# Designing a minibinder against SixA

The target is the phosphohistidine phosphatase SixA from Alteromonadales.

Target sequence: MQIYIMRHGQAEMMAYSDAERNLTDIGREESELMAKYLLKQKVSFDAVLISPYVRAQQTWESVSPFFEGITNIQTLPCLTPSGSARDTVDEIFALQAQGLKSILIVSHLPLVGYIVGELAPAAGVPAFSTSAVGHISLNDEDGFAQLLSLTTVPQIII

Starting binder sequence: SEELKKIFEEVKEEIKKEMEKEFDKQVEYMRQLPGELDRHEYLLDIFGMRAQKKFEERVSKEVADELFSKFNPVLEEMIKEVMKAIKKELEKEQ

Predicted complex (target, then binder):
Amino acid sequence: MQIYIMRHGQAEMMAYSDAERNLTDIGREESELMAKYLLKQKVSFDAVLISPYVRAQQTWESVSPFFEGITNIQTLPCLTPSGSARDTVDEIFALQAQGLKSILIVSHLPLVGYIVGELAPAAGVPAFSTSAVGHISLNDEDGFAQLLSLTTVPQIII
Amino acid sequence: SEELKKIFEEVKEEIKKEMEKEFDKQVEYMRQLPGELDRHEYLLDIFGMRAQKKFEERVSKEVADELFSKFNPVLEEMIKEVMKAIKKELEKEQ
């Protein structure tokens, strides 16, 4: 199973509530650039799991035009900034048991790092820049997980 | 109101205290982040969410949103101070 963990794009400082902070124009452009890169690498998704926070939803809105035909798109409360890495990993294992081969997760710091640390302890708890994507391979036979890459927008500028 | 002003100041002090308590962990995490904007967004993601939750624990969602909106400039100044301190700490370790 391939797991792609994405931090939301750059967001506005000012908002009526924290959950309602919008992406900046730069945040939308970062997310689009990352989506183009992933598509160029032949990445696909069987499911997408997204934080209920506006900036994560808008990150997916910027990514989604590059990944058509996805019907399993879920908003999960466990993906908020204070969410549960354990609950997220449990959901990942549930999707693995259903035979899903590739998933995208859109969430926040620090949780994206904690999800990596929970799945692949040898990787520690890496920091993500905005719109960065961690790629984890999860072995279907023994459940061994490995962080294969952590790709940032500056690294993919073409 | 006087009660809302008290709640505002209580949340402000709680956030400041948590920033101070977690400073060493933040420095360690920030070593991994490539730029100042990413570091700023990290602190905003954590402490923005915590401030919102602290208001919601004390008042209705509607009032909490109003308090949070007024808290934004205060939170920004607190983040700027922490960013300065983290930058200084990282420079010592070069």

Every structure and effect described here is a computed prediction, not a measurement.

## Round 1

How would glutamate in place of the starting binder's Asp45 affect binding?

Result: Negligibly, the prediction suggests. Asp45, on helix 2, forms salt bridges with the target's Arg7, Arg21 and Arg55 and a hydrogen bond with its His8. The longer glutamate keeps Arg55 and His8 but trades the other arginines for target His108 and Leu109, apparently an even exchange. The starting binder remains the working design.

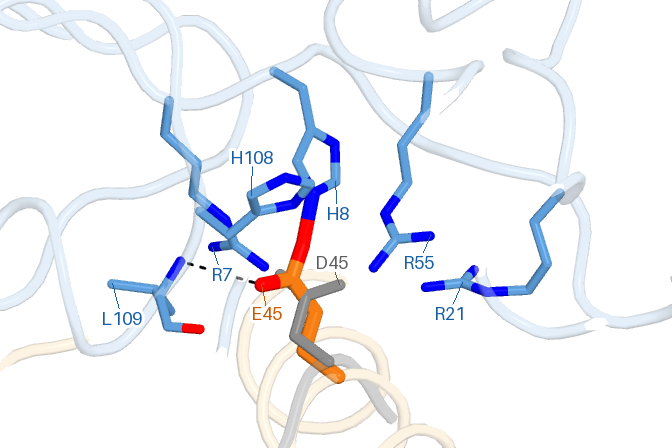
Glutamate (orange) in place of Asp45 (gray), with target residues in blue, including Arg7, His8, Arg21 and Arg55. Throughout, dashed lines are the polar contacts of just the one model drawn; the text counts only contacts that most of the models share.

## Round 2

Would a variant with arginine in place of Tyr29 bind less well than the working design?

Result: Yes, it is predicted to bind less well. Tyr29, on helix 1, rests against target Leu109 and Ala127, a nonpolar patch that probably suits a ring better than a charge. The variant cannot be placed reliably, and tyrosine stays.

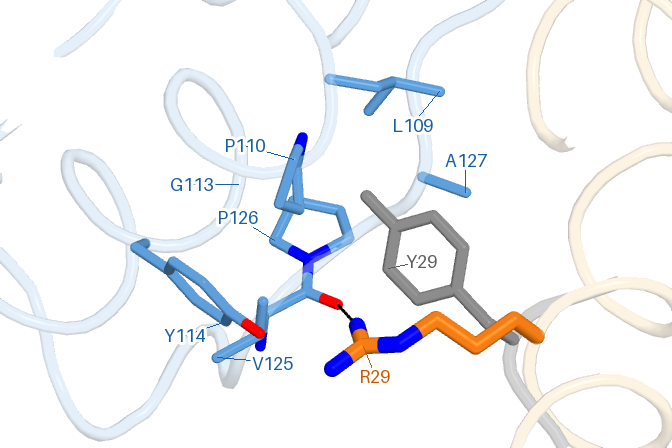
Arginine in place of Tyr29, with target Leu109, Pro110, Pro126 and Ala127.

## Round 3

What happens to target engagement with glutamate in place of Asp38, methionine in place of Leu44 and glutamine in place of Asn72?

Result: Weaker engagement is expected. On the target, the original aspartate meets Ser129 and Thr130, the leucine Met13 and Arg21, and the asparagine Met14 and Ala15. Longer side chains may fit poorly, but the variant's position is uncertain and no single swap can be blamed. None is kept.

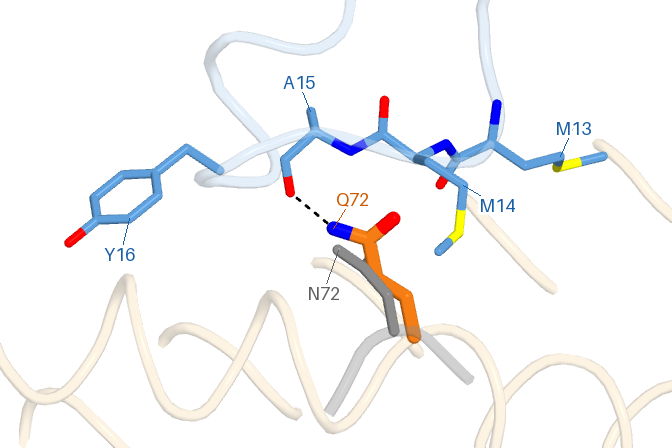
Glutamine in place of Asn72, with target Met13, Met14, Ala15 and Tyr16.

## Round 4

What is the impact of glutamine in place of Asp38, glutamate in place of Asp45 and asparagine in place of Asp65?

Result: Positive, as modelled, and all three enter the working design. Gln38 keeps the backbone hydrogen bond to target Thr130 and adds one to its side chain. Glu45 pairs with target Arg7 and Arg55 and hydrogen-bonds to His8 and His108. Asn65, on helix 3, still touches target Tyr16 but leaves Ser17. Glu45 alone is neutral, so the gain presumably needs another of the swaps or their combination.

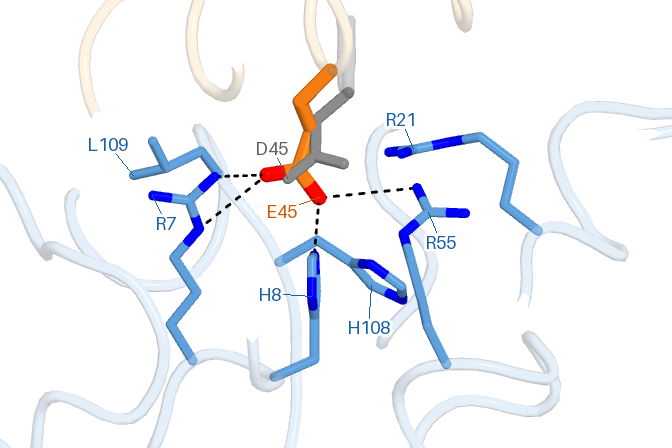
Glutamate in place of Asp45, with target Arg7, His8, Arg55 and His108.

## Round 5

Would arginine in place of Phe68 weaken binding?

Result: Yes, predicted binding is far weaker. Phe68 lies against target Ser17 and Asp18. Although arginine could in principle pair with that aspartate, no dependable complex emerges, suggesting that the ring's bulk and shape matter more. Phenylalanine stays.

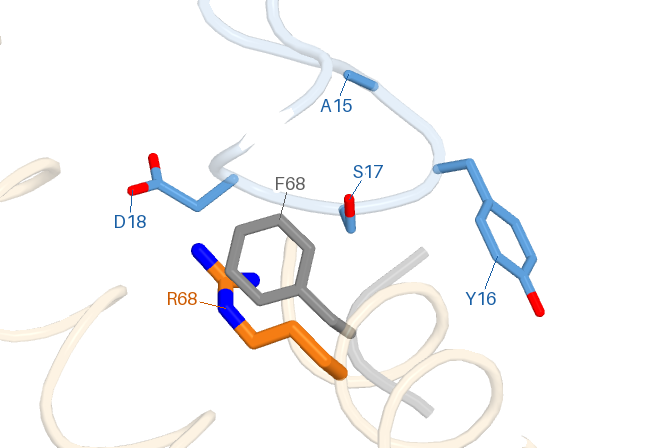
Arginine in place of Phe68, with target Ala15, Tyr16, Ser17 and Asp18.

## Round 6

What does phenylalanine in place of Ser69 mean for engagement?

Result: Essentially no change is expected. Both side chains lean on target Tyr16, and the larger ring finds no new partner. The working design keeps serine.

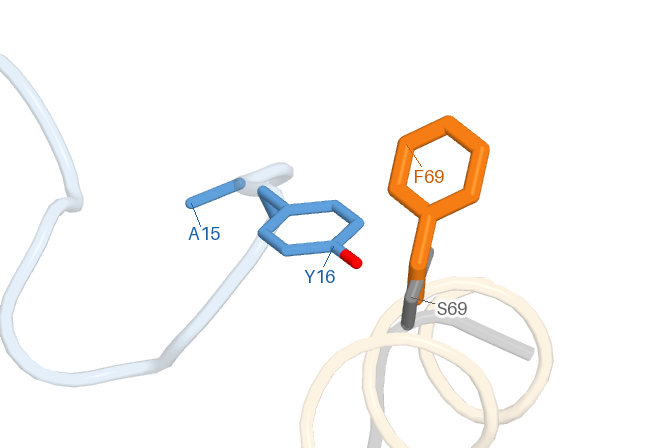
Phenylalanine in place of Ser69, with target Ala15 and Tyr16.

## Round 7

How would you describe the impact of lysine in place of Gln32, serine in place of Gln38 and leucine in place of Glu45?

Result: Strongly negative, by prediction. The glutamines hydrogen-bond to target Ala127 and Thr130, and the glutamate pairs with target Arg7 and Arg55. Leucine cannot offset those charges, a plausible cause, but the swaps come together and leave no trustworthy structure. All are dropped.

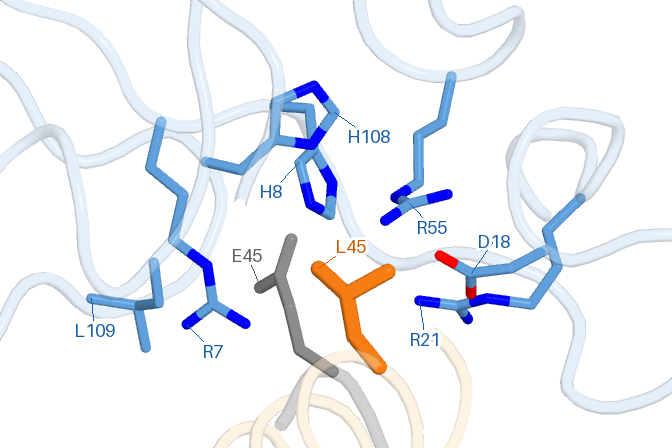
Leucine in place of Glu45, overlaid on the earlier design's pose, with target Arg7, His8, Arg55 and His108.

## Round 8

Would a variant with serine in place of Glu41 bind less well?

Result: No, it is predicted to bind far better and becomes the working design. Glu41 forms salt bridges with target Arg7 and Arg21, whereas serine simply hydrogen-bonds to Arg7. The contacts alone do not explain the gain. Perhaps a second large acid, one helical turn from the binder's Glu45, crowds the pocket or is costly to strip of water.

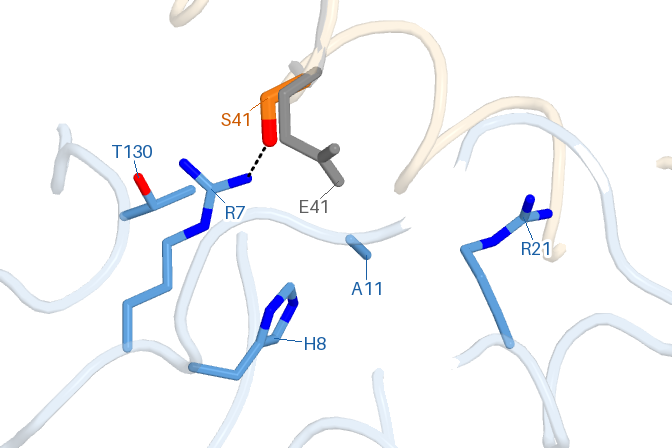
Serine in place of Glu41, with target Arg7, His8 and Arg21.

## Round 9

What consequence does leucine in place of Asn72 have for engagement?

Result: Computed engagement is weaker. Asn72 touches target Met14 and hydrogen-bonds to the backbone of Ala15. Leucine reaches target Met13 as well as Met14 but cannot make that bond, which seems worth more than the added packing. Asparagine stays.

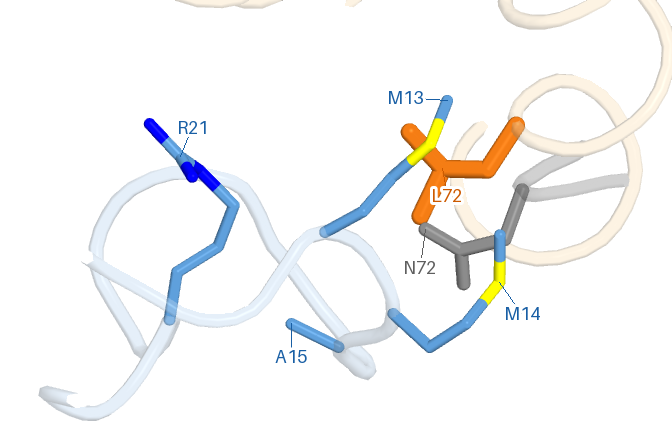
Leucine in place of Asn72, with target Met13, Met14 and Ala15.

## Round 10

How would methionine in place of Lys53 affect binding?

Result: Favorably, the prediction says, and the swap is kept. Lys53, on helix 2, has no consistent target partner, and methionine only grazes target Ser82. The benefit may be indirect: binder Tyr29 and Ser69 gain hydrogen bonds to the target backbone at Pro126 and Tyr16, and binder Ile79 meets target Met13, although binder Gln52 leaves target Ser17.

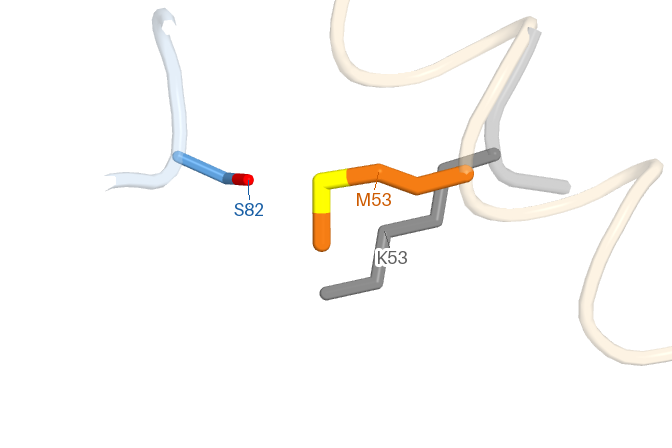
Methionine in place of Lys53, with target Ser82.

## Round 11

Would binding suffer with leucine in place of Tyr42, serine in place of Met53 and aspartate in place of Glu66?

Result: Yes, modelled binding is much weaker. Leu42 still meets target Leu109, Ser53 loses the faint touch on target Ser82, and Asp66 brushes target Tyr16 as before. Packing against target Ala15, Pro110 and Pro126 disappears elsewhere, hinting at a shifted fit that cannot be pinned on one swap. None is kept.

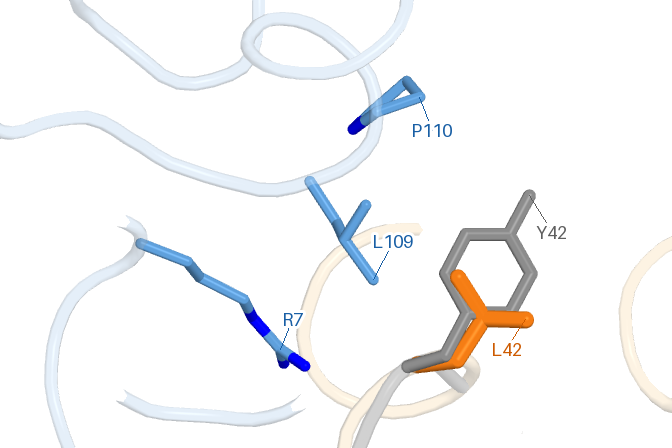
Leucine in place of Tyr42, with target Arg7, Leu109 and Pro110.

## Round 12

What happens to engagement with methionine in place of Phe68, valine in place of Ser69 and serine in place of Glu76?

Result: Far weaker engagement is expected. The original residues hold helix 3 along the target stretch from Met13 to Asp18, and the variant has no convincing placement. Losing the ring may hurt, as in round 5, but its share is unknown. The working design stands.

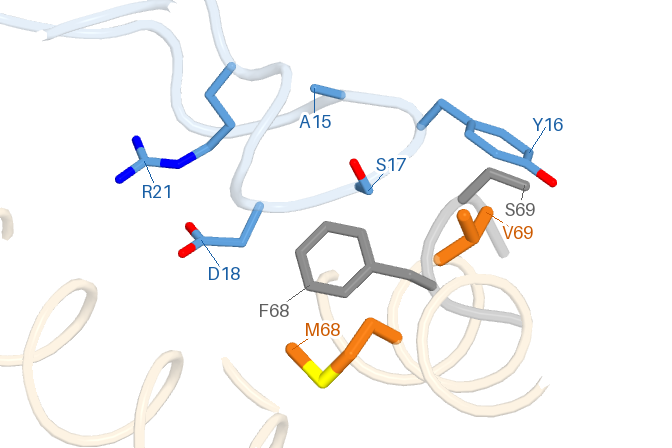
Methionine in place of Phe68 and valine in place of Ser69, with target Ala15, Tyr16, Ser17 and Asp18.

## Round 13

What is the impact of glycine in place of Glu45?

Result: Severely negative, as computed. Glycine removes the carboxylate that engages target Arg7, Arg55, His8 and His108, and may also loosen helix 2. No reliable complex is found, consistent with this acid being an anchor. Glutamate stays.

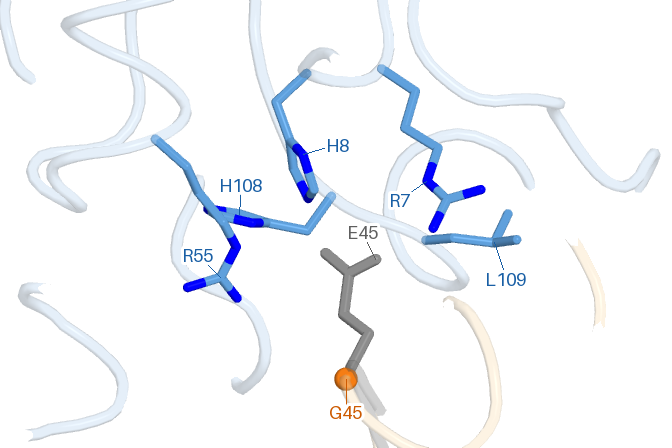
Glycine in place of Glu45, overlaid on the earlier design's pose, with target Arg7, His8, Arg55 and His108.

## Round 14

Would a variant with tryptophan in place of Tyr42 bind less well?

Result: Yes, far less well, by prediction. Either ring rests on target Leu109, but with tryptophan the binder's Tyr29 and Gln32 lose contacts with target Pro126, and binder Phe68 leaves target Ala15. The bigger ring may nudge the helices out of position. Tyrosine stays.

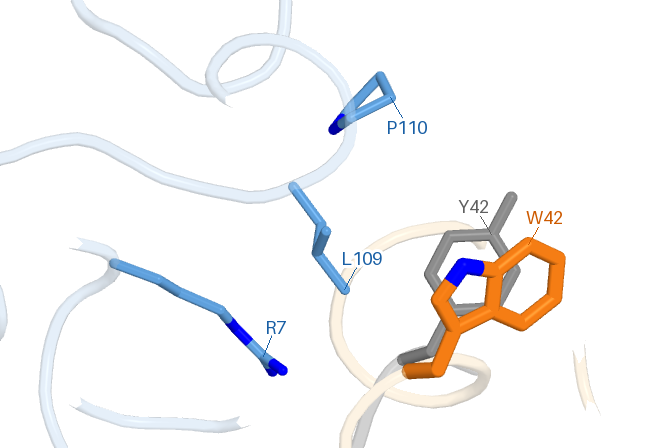
Tryptophan in place of Tyr42, with target Arg7, Leu109 and Pro110.

## Round 15

What follows for engagement from lysine in place of Gln32, arginine in place of Ser41 and tyrosine in place of Leu75?

Result: Modelled engagement falls sharply. Gln32 hydrogen-bonds to target Ala127, Ser41 bonds to target Arg7, and Leu75 only skims target Met13 and Arg21. An arginine facing Arg7 could be repelled, though with three swaps and an uncertain structure that is conjecture. All are dropped.

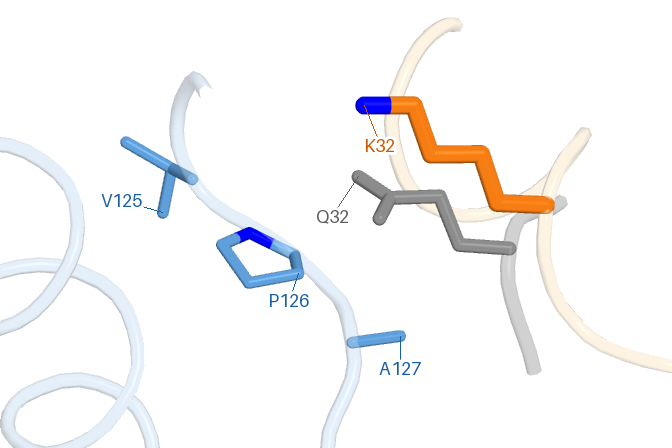
Lysine in place of Gln32, with target Val125, Pro126 and Ala127.

## Round 16

How would you describe the impact of glutamate in place of Gln38?

Result: The predicted impact is negative. Glutamate preserves the hydrogen bonds to target Thr130 and adds a salt bridge to target Arg7, but it also sits near target Glu30. That repulsion, with contacts lost at target Pro126 and Ala15, may outweigh the new pairing. Glutamine stays.

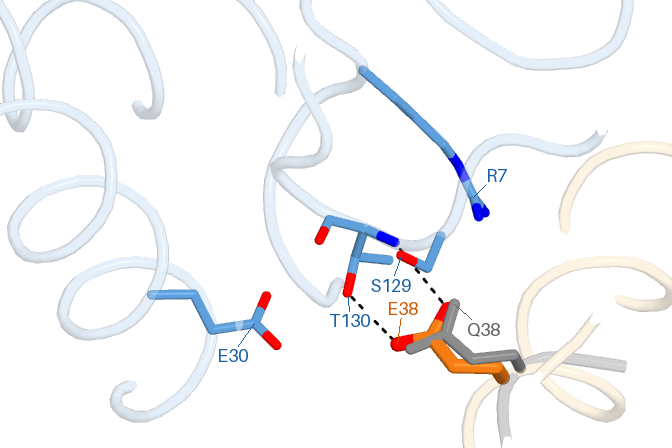
Glutamate in place of Gln38, with target Arg7, Glu30, Ser129 and Thr130.

## Round 17

Would leucine in place of Gln32 weaken binding?

Result: Yes, weaker binding is expected. Gln32 lies against target Pro126 and Ala127 and hydrogen-bonds to the latter's backbone. Leucine retains only the packing on Ala127, so the amide probably helps secure helix 1. The swap is not kept.

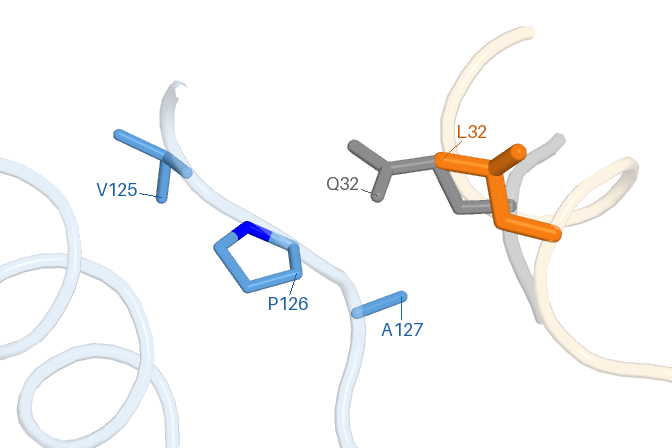
Leucine in place of Gln32, with target Val125, Pro126 and Ala127.

## What does SixA want from a binder?

The best design carries Gln38, Ser41, Glu45, Met53 and Asn65, and is predicted to bind far better than the starting one.

Final sequence: SEELKKIFEEVKEEIKKEMEKEFDKQVEYMRQLPGELQRHSYLLEIFGMRAQMKFEERVSKEVANELFSKFNPVLEEMIKEVMKAIKKELEKEQ

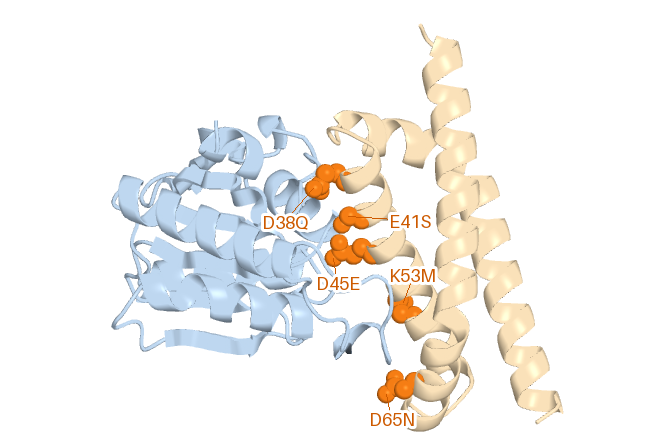
The final complex, with the target pale blue, the binder pale orange and the side chains changed from the start as orange spheres.

The predictions favor an acid at binder position 45, reaching among the target's Arg7, His8, Arg55 and His108. Nearby they prefer neutral polar side chains, a small serine at 41 and glutamine at 38. Glutamate fares worse at both positions despite forming salt bridges.

Around that center, they favor the binder's existing rings: Tyr29 against target Pro110 and Ala127, Tyr42 against target Leu109, and Phe68 against target Ala15, Ser17 and Asp18. The binder's Gln32 and Asn72 supply amides that bond to the target backbone, and leucine is a poorer choice for either. At the edge, methionine is preferred to lysine at binder position 53, while 69 accepts serine or phenylalanine.

The predictions argue against removing the acid at 45, putting arginine at 29 or 68, or enlarging the ring at 42.